# A minibinder against a fibrinogen C-terminal domain protein from Clytia hemisphaerica

The surface covered by this 65-residue minibinder ran across several strands of the target, a fibrinogen C-terminal domain-containing protein from Clytia hemisphaerica, and onto neighbouring helices and loops. It mixed aromatic and aliphatic side chains with charged ones. The starting binder laid its two strands alongside the target's and its helices over the adjoining surface.

Target sequence: MKWCFNLKSCQEVYDRSYLKSGEGWYEINVEGVMIRQLCKIYDGKGWTVFQKRLNPLKYQFHEKNWQQYTDGFKESDEDFWLGLTTLNLMTRSKENELTIGALQENGDW

Starting binder: MKEVKVKPGDLDELLRRLNSPEARRSRGEVFRRINEFVARKLGKDVSVEDAFSSIVEAKIRRRRR

Co-folded model of the target and the binder:
């Protein structure tokens, strides 16, 4: 797929594809460093997913230290953190939006 | 799953909290700060525990072409 060459953000996945919705892993060029990112396409935008925690009883994010949070870590496609270094590069001097999702145990808080 | 779009600047605020020298103080401090931030934005007054899943998404684009 030629449109996925040298993608610089998940927004470019949306801009260059005919996708109206979807989710996938893409190689993103973040200021010269190729980083695999989970991109979600919805609401007319391309979103970078920078944290997922779908299996919190299996993977212990609270045991990660500052260096691991800085570099990023991936236990699985469902449990990962992108990394502060990458996030800081992606967001410096740029417009950004944030969406937060959370799964409630028992349906109550 | 509960999903909330937060106000402009909230990602910048989160990153300021995570990049602070205080976040290096102990193992798990970055984790705790992420969970506190998520809980606050969802309107909860409790910390997010290990049994609680979250998805955090951001749109990144250039200011100029």
């Amino acid at each position: 797929m030629k449109w996925c060459f040298n993608l610089k953000s998940c927004q470019e996945v949306y801009d260059r594809s005919y996708l109206k919705s979807g989710e996938g892993w893409y190689e993103i060029n973040v200021e010269g460093v190729m980083i695999r990112q989970l991109c979600k396409i919805y609401d007319g935008k391309g979103w970078t997913v920078f944290q997922k925690r779908l299996n919190p009883l299996k993977y212990q994010f609270h045991e990660k230290n500052w260096q691991q949070y800085t570099d990023g870590f991936k236990e699985s496609d469902e449990d990962f953190w992108l990394g502060l270094t990458t996030l800081n590069l992606m967001t410096r001097s740029k417009e950004n939006e944030l969406t937060i999702g959370a799964l409630q145990e028992n349906g109550d808080w | 799953m509960k999903e909330v779009k937060v106000k402009p600047g909230d990602l910048d605020e989160l990153l300021r909290r995570l990049n602070s020298p205080e976040a290096r103080r102990s193992r798990g401090e970055v984790f705790r700060r992420i969970n506190e931030f998520v809980a606050r934005k969802l309107g909860k007054d409790v910390s997010v525990e290990d049994a609680f899943s979250s998805i955090v998404e951001a749109k990144i684009r250039r200011r100029r072409r």

All structures and binding effects here were a model's predictions, plausible perhaps, but never measured. Each mutant carried substitutions in the binder and was compared with the parent, the best design up to that point.

## Mutant 1

Leucine in place of Val56, in the second strand, was predicted to boost binding. Valine had packed against the target's Phe50 and Leu98. Leucine kept the backbone hydrogen bonds to Phe50 and Gln51 and rested on Phe50, Gln51 and Ile100, suggesting that a longer aliphatic chain filled this site better. This mutant became the parent.

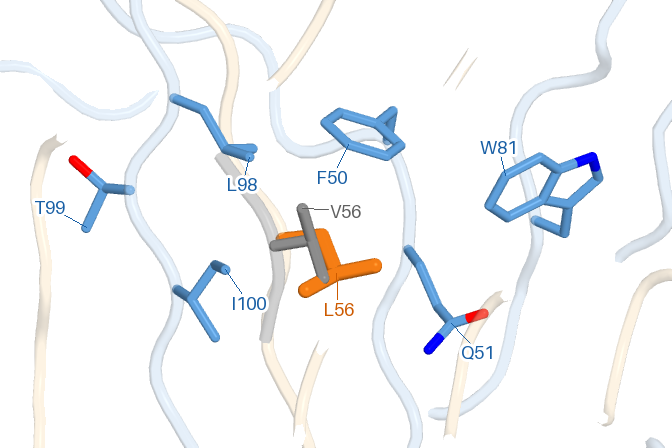
Leucine (orange) in place of Val56 (gray), with target residues in blue, including Phe50, Gln51, Leu98 and Ile100. Throughout, dashed lines are the polar contacts of just the one model drawn; only those that persist from model to model count as bonds in the text.

## Mutant 2

With proline in place of Leu11 and leucine in place of Ala58, the binder was predicted to bind more weakly. In the first helix, proline retained the target's Asn96 and Leu98 but no longer reached Phe50 or Thr91. Leu58 made the same strand contacts as alanine. The lost helix packing was a plausible cause, though neither substitution was tested alone.

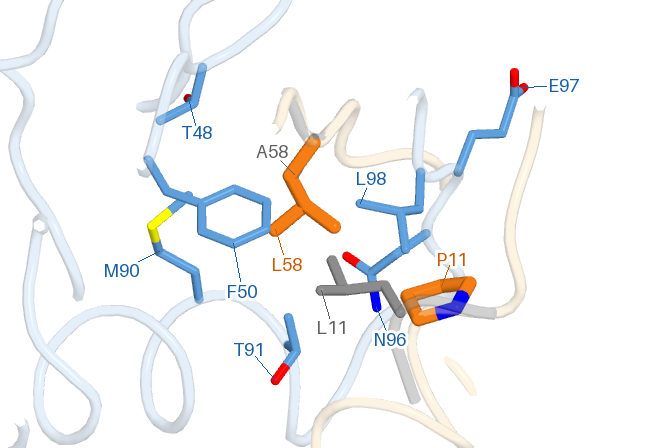
Proline in place of Leu11 and leucine in place of Ala58, near the target's Thr48, Phe50, Thr91 and Leu98.

## Mutant 3

Methionine in place of Leu11, with aspartate in place of Glu57, was far inferior by the score. The shorter acid in the second strand kept a salt bridge to the target's Lys40 but lost the hydrogen bond to Tyr42 and packing on Trp47 and Val49. Methionine traded the target's Thr91 and Asn96 for Leu87, and the binder shifted.

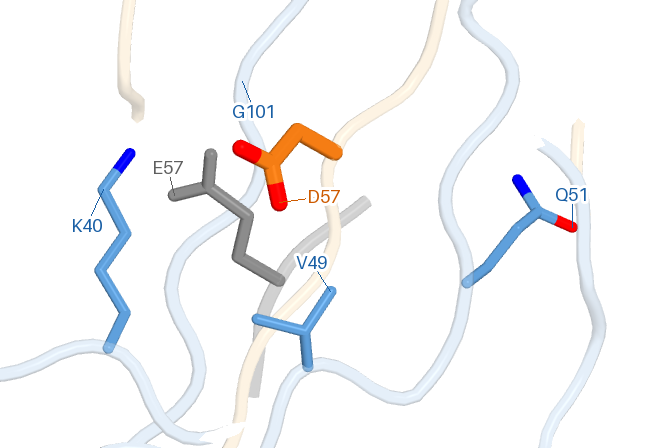
Aspartate in place of Glu57 near the target's Lys40, Val49 and Gly101, with the parent overlaid on the new pose.

## Mutant 4

Serine in place of Phe31, tryptophan in place of both Val38 and Phe52, and glutamate in place of Arg63 were predicted to diminish binding sharply. In the third helix, serine hydrogen-bonded to the target's Tyr69 but gave up the ring's packing on Arg53 and Phe61. Trp38 added contact with the target's Phe50, Trp52 scarcely met the target, and Glu63 lay near its like-charged Glu97. The pose moved, and no single cause could be separated out.

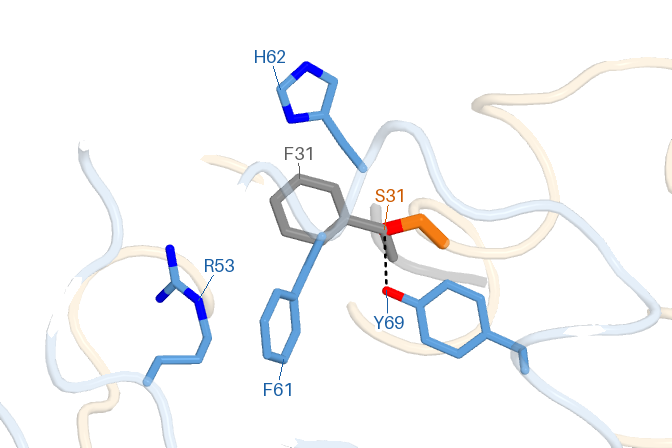
Serine in place of Phe31, with the target's Arg53, Phe61, His62 and Tyr69.

## Mutant 5

The next mutant had arginine in place of Lys7, asparagine in place of Leu14, histidine in place of Ala23 and lysine in place of Arg24. It was predicted to bind far more weakly. The model could not place it reliably, so its contacts were unknown. In the parent, Leu14 had rested on the target's Phe50 and Arg24 on Trp66; disturbing either might have mattered.

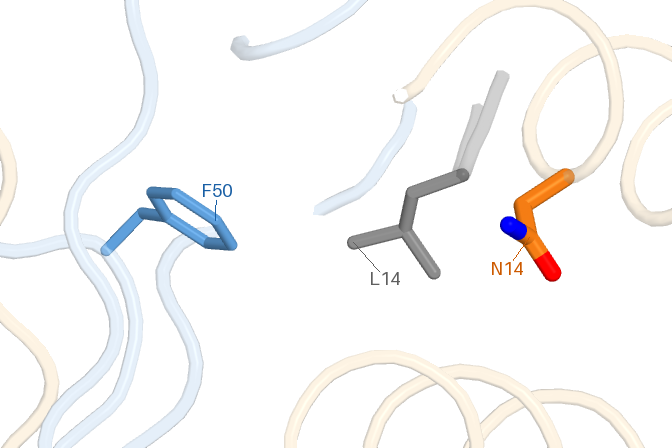
Asparagine in place of Leu14 beside the target's Phe50, with the mutant laid onto the parent's pose.

## Mutant 6

Histidine in place of Leu15, glutamate in place of Ile34, glutamine in place of Arg61 and tyrosine in place of Arg64 gave a large drop in predicted binding. His15 and Glu34 formed new hydrogen bonds, but put polar groups where the helices had covered the target's Leu87, Tyr69 and Trp81, probably a poor exchange. In the shifted pose, Gln61 lacked arginine's salt bridge to the target's Glu95, and Tyr64 found no lasting partner.

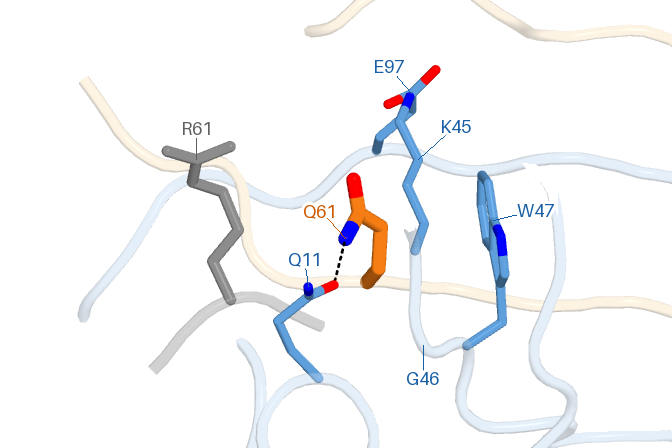
Glutamine in place of Arg61 near the target's Gln11, Lys45, Trp47 and Glu97, with the parent overlaid on the new pose.

## Mutant 7

Isoleucine in place of Lys44, together with tyrosine in place of Leu56, was inferior by the score. Loop position 44 still lay against the target's Trp109. Tyrosine contacted the target's Gln51 and Arg53 but left Phe50 and Ile100, perhaps because its ring was too bulky for leucine's site.

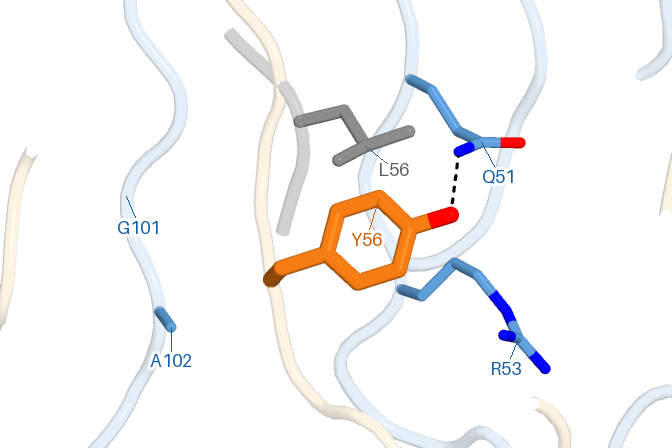
Tyrosine in place of Leu56 near the target's Gln51 and Arg53, with the parent overlaid on the new pose.

## Mutant 8

Glutamate in place of Ile55 left predicted binding essentially unchanged, and the parent was kept. This strand position retained its backbone bond to the target's Gly101 and its packing on Lys52, while exchanging Leu54 for Val49. A new salt bridge to the target's Lys40 may have been offset by repulsion from its Glu23.

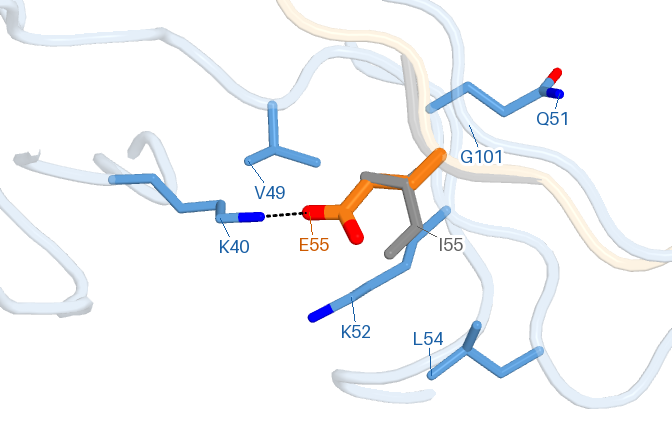
Glutamate in place of Ile55, with the target's Lys40, Val49, Lys52 and Leu54.

## Mutant 9

Phenylalanine in place of Val38 and glutamate in place of Lys59 were predicted to diminish binding greatly. Phe38 met the target's Phe50 and Leu98 instead of Ile100. Glu59 left the target's acidic Glu97 and paired with Lys40 as the strand slid along. The binder's Leu11 lost its hydrophobic contacts, which the new salt bridge apparently could not make up for.

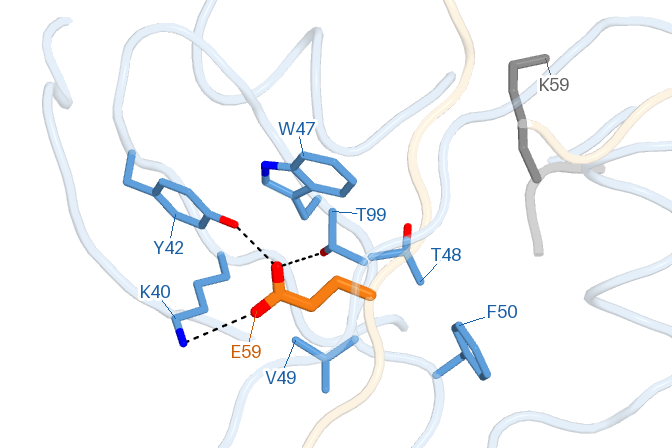
Glutamate in place of Lys59 near the target's Lys40, Tyr42 and Trp47, with the parent overlaid on the new pose.

## Mutant 10

A binder with glycine in place of Leu11 and serine in place of Val46 was predicted to bind much more weakly. Glycine only grazed the target's Leu98, abandoning Phe50, Thr91 and Asn96, and the pose changed. Val46 had been a marginal loop contact and serine made no steady one, so removing the leucine side chain seemed the likelier cause.

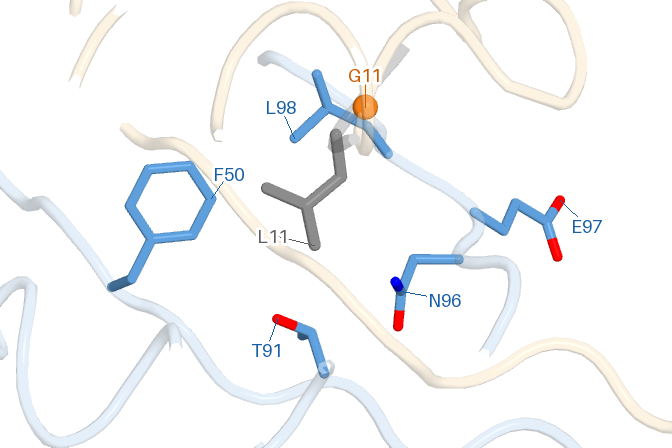
Glycine in place of Leu11, with the target's Phe50, Thr91, Asn96 and Leu98.

## Mutant 11

Tyrosine in place of Phe37, histidine in place of Lys44, serine in place of Asp50 and alanine in place of Ile60 proved far inferior by the score. Tyr37 lost the target's Leu98, and Ala60 lost Met90 and Lys94. His44 stayed on the target's Trp109, while Ser50 gained a backbone hydrogen bond to Arg53. Thinner hydrophobic packing may have contributed to the shift in pose.

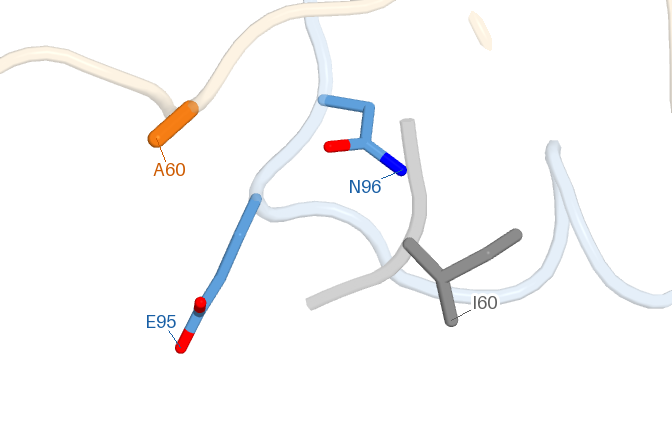
Alanine in place of Ile60 near the target's Glu95 and Asn96, with the parent overlaid on the new pose.

## Mutant 12

Predicted binding fell steeply with phenylalanine in place of Lys44 and tyrosine in place of Arg62. Phe44 did not keep lysine's contact with the target's Trp109. Tyr62, at the end of the second strand, engaged the target's Lys94 and Asn96 more closely than arginine had. However, the binder moved and its Leu11 came away from the target's Phe50, Asn96 and Leu98.

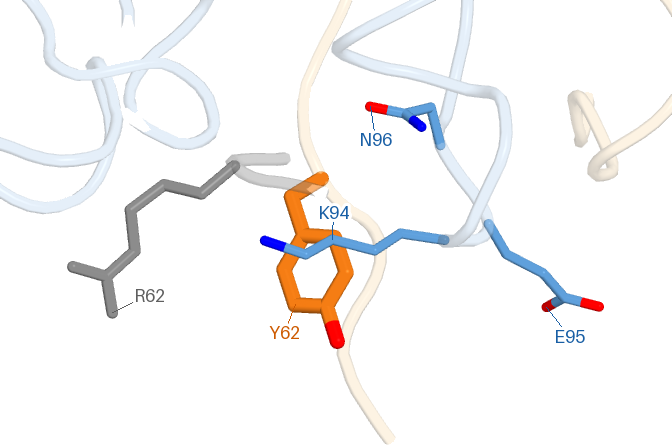
Tyrosine in place of Arg62 near the target's Lys94 and Asn96, with the parent overlaid on the new pose.

## Mutant 13

Tyrosine in place of Glu3 and threonine in place of Val6 were predicted to boost binding. Glutamate had hardly engaged the target, whereas tyrosine lay on its Gly101. Just past the first strand, threonine kept valine's packing on the target's Leu98, added Ile100, and hydrogen-bonded to the Leu98 backbone through both its main chain and its hydroxyl. Either substitution could have secured this segment, and both passed into the new parent.

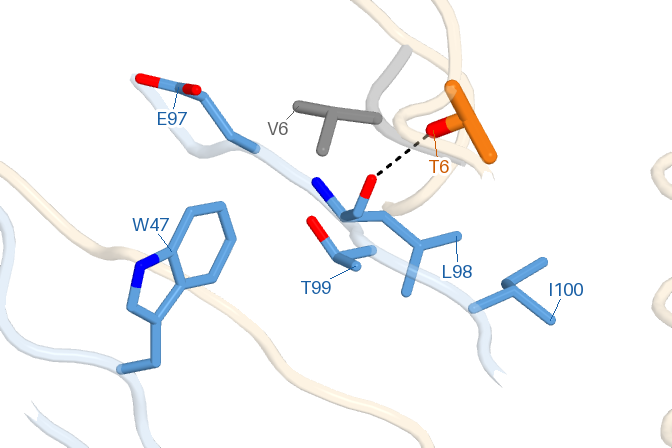
Threonine in place of Val6, beside the target's Leu98, Thr99 and Ile100.

## Mutant 14

Lysine in place of Leu56 was predicted to diminish binding. Lysine left the target's Phe50, Gln51 and Ile100 for Leu54 and Leu103, and the strand changed its backbone partners. This lone substitution suggested that leucine's hydrophobic site would not readily bury a charge.

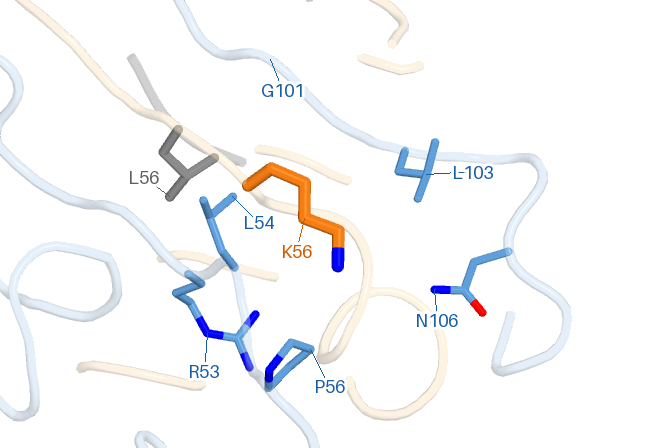
Lysine in place of Leu56 near the target's Arg53, Leu54 and Leu103, with the parent overlaid on the new pose.

## Mutant 15

Asparagine in place of Met1, combined with isoleucine in place of Phe31, was inferior by the score. Asparagine only brushed the stretch from Gly101 to Leu103 of the target that methionine had covered. Isoleucine kept the target's Phe61 and His62 but missed Arg53 and Tyr69. As with serine earlier, a smaller side chain seemed unable to span this aromatic patch.

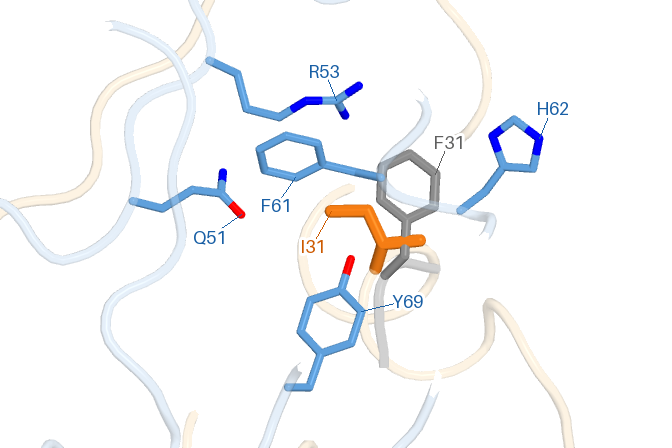
Isoleucine in place of Phe31, with the target's Arg53, Phe61, His62 and Tyr69.

## Mutant 16

With isoleucine in place of Glu49 and lysine in place of Arg61, the mutant was level with the parent by the score and was not carried forward. Position 49, in the fourth helix, went from no steady contact to a glancing one with the target's Arg53. Lysine preserved arginine's charge and its contacts with the target's Glu95, adding a salt bridge without evident benefit.

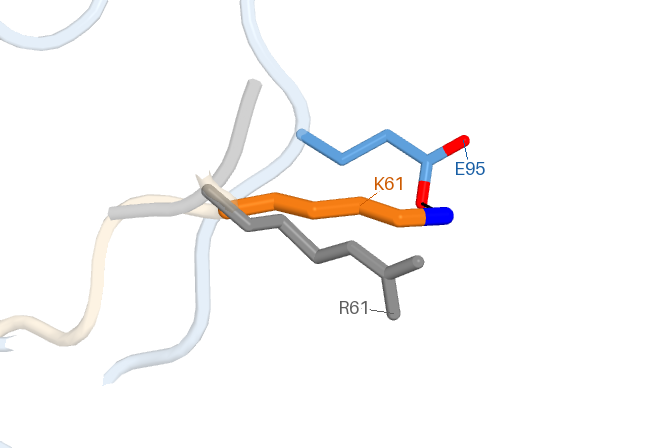
Lysine in place of Arg61, beside the target's Glu95.

## Mutant 17

Arginine in place of Ser53, glutamate in place of Ile55, leucine in place of Ala58 and isoleucine in place of Lys59 gave a binder predicted to bind more tightly. The second strand slid by two residues. Leu58 took over the site on the target's Phe50, Gln51 and Ile100 previously held by Leu56. Ile59 left the target's Lys45 and Glu97 to cover Tyr42, Trp47, Val49 and Thr99. Glu55 moved beside the target's Leu54, Pro56 and Leu103, and the binder's Arg53 formed a salt bridge with the target's Glu105.

Glu55 had been neutral alone and Leu58 had appeared in an inferior mutant, so the gain probably depended on a combination suited to the new strand alignment. All four substitutions were carried forward.

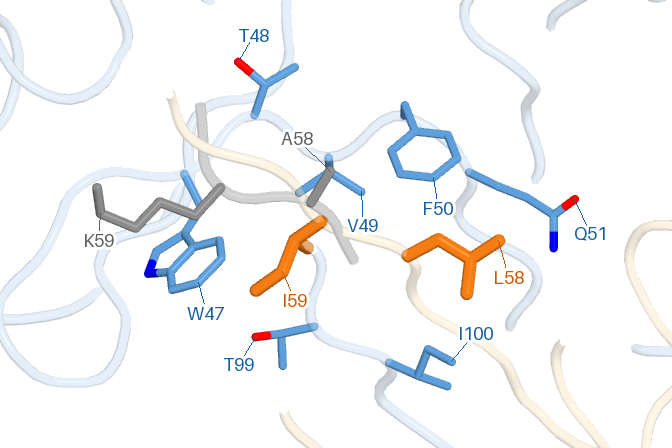
Leucine in place of Ala58 and isoleucine in place of Lys59 near the target's Trp47, Val49, Phe50 and Ile100, with the parent overlaid on the new pose.

## Mutant 18

Asparagine in place of Tyr3 and aspartate in place of Ala51 were predicted to diminish binding. In this parent, tyrosine spread across the target's Lys40, Tyr42, Thr99 and Gly101; asparagine reached only Thr99. Position 51 kept its backbone hydrogen bond to the target's Arg53, making loss of the ring the more apparent explanation.

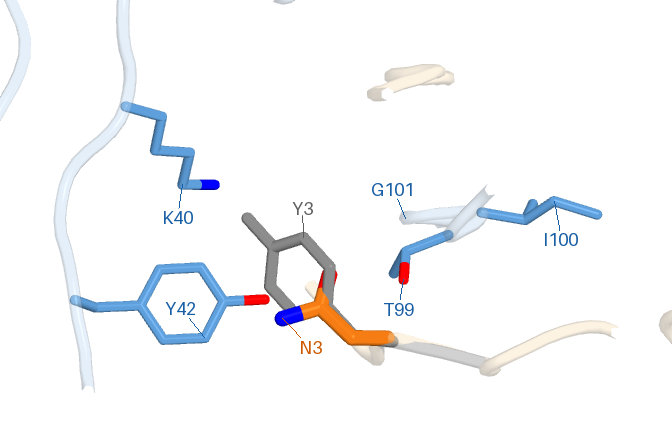
Asparagine in place of Tyr3, with the target's Lys40, Tyr42, Thr99 and Gly101.

## The best design and what the target wanted

Mutant 17 was the best overall, far superior to the start by the score and with a confidently predicted interface. It had accumulated Tyr3, Thr6, Arg53, Glu55, Leu56, Leu58 and Ile59.

Final binder: MKYVKTKPGDLDELLRRLNSPEARRSRGEVFRRINEFVARKLGKDVSVEDAFRSELELIIRRRRR

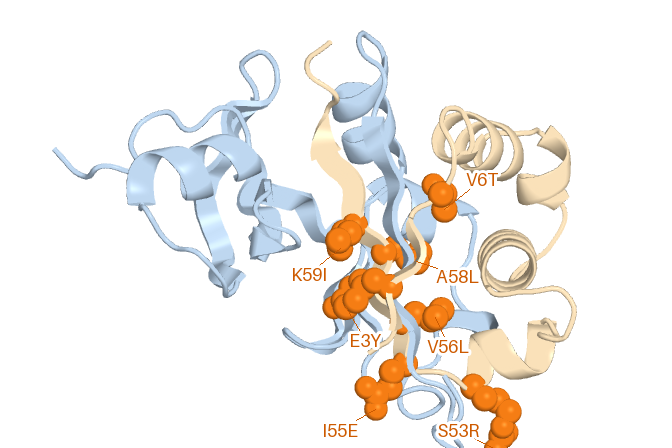
The final complex, with the target pale blue, the binder pale orange and side chains that differ from the start as orange spheres.

The predictions favored backbone pairing along the target's Thr48 to Arg53 and Glu97 to Leu103, with a leucine over its Phe50 and Ile100. Binder position 56 or 58 supplied that leucine, depending on strand alignment. The best design also had an aromatic ring at position 3, a small hydroxyl side chain at 6 and a branched hydrophobic one at 59, though these were never introduced singly.

On the helices, the predictions favored keeping Leu11 against the target's Leu98, Leu15 against Leu87, and Phe31 and Ile34 against the aromatic surface around Tyr69. Charged binder residues fitted beside opposite charges: Glu57 by the target's Lys40 and Lys52, Arg53 by Glu105, and Arg61 by Glu97.

The changes to avoid, by these predictions, were a charge or a bulky ring in the strand's leucine site, and smaller or more polar side chains at the hydrophobic helix contacts. Extra hydrogen bonds and salt bridges did not rescue mutants that had given up that packing.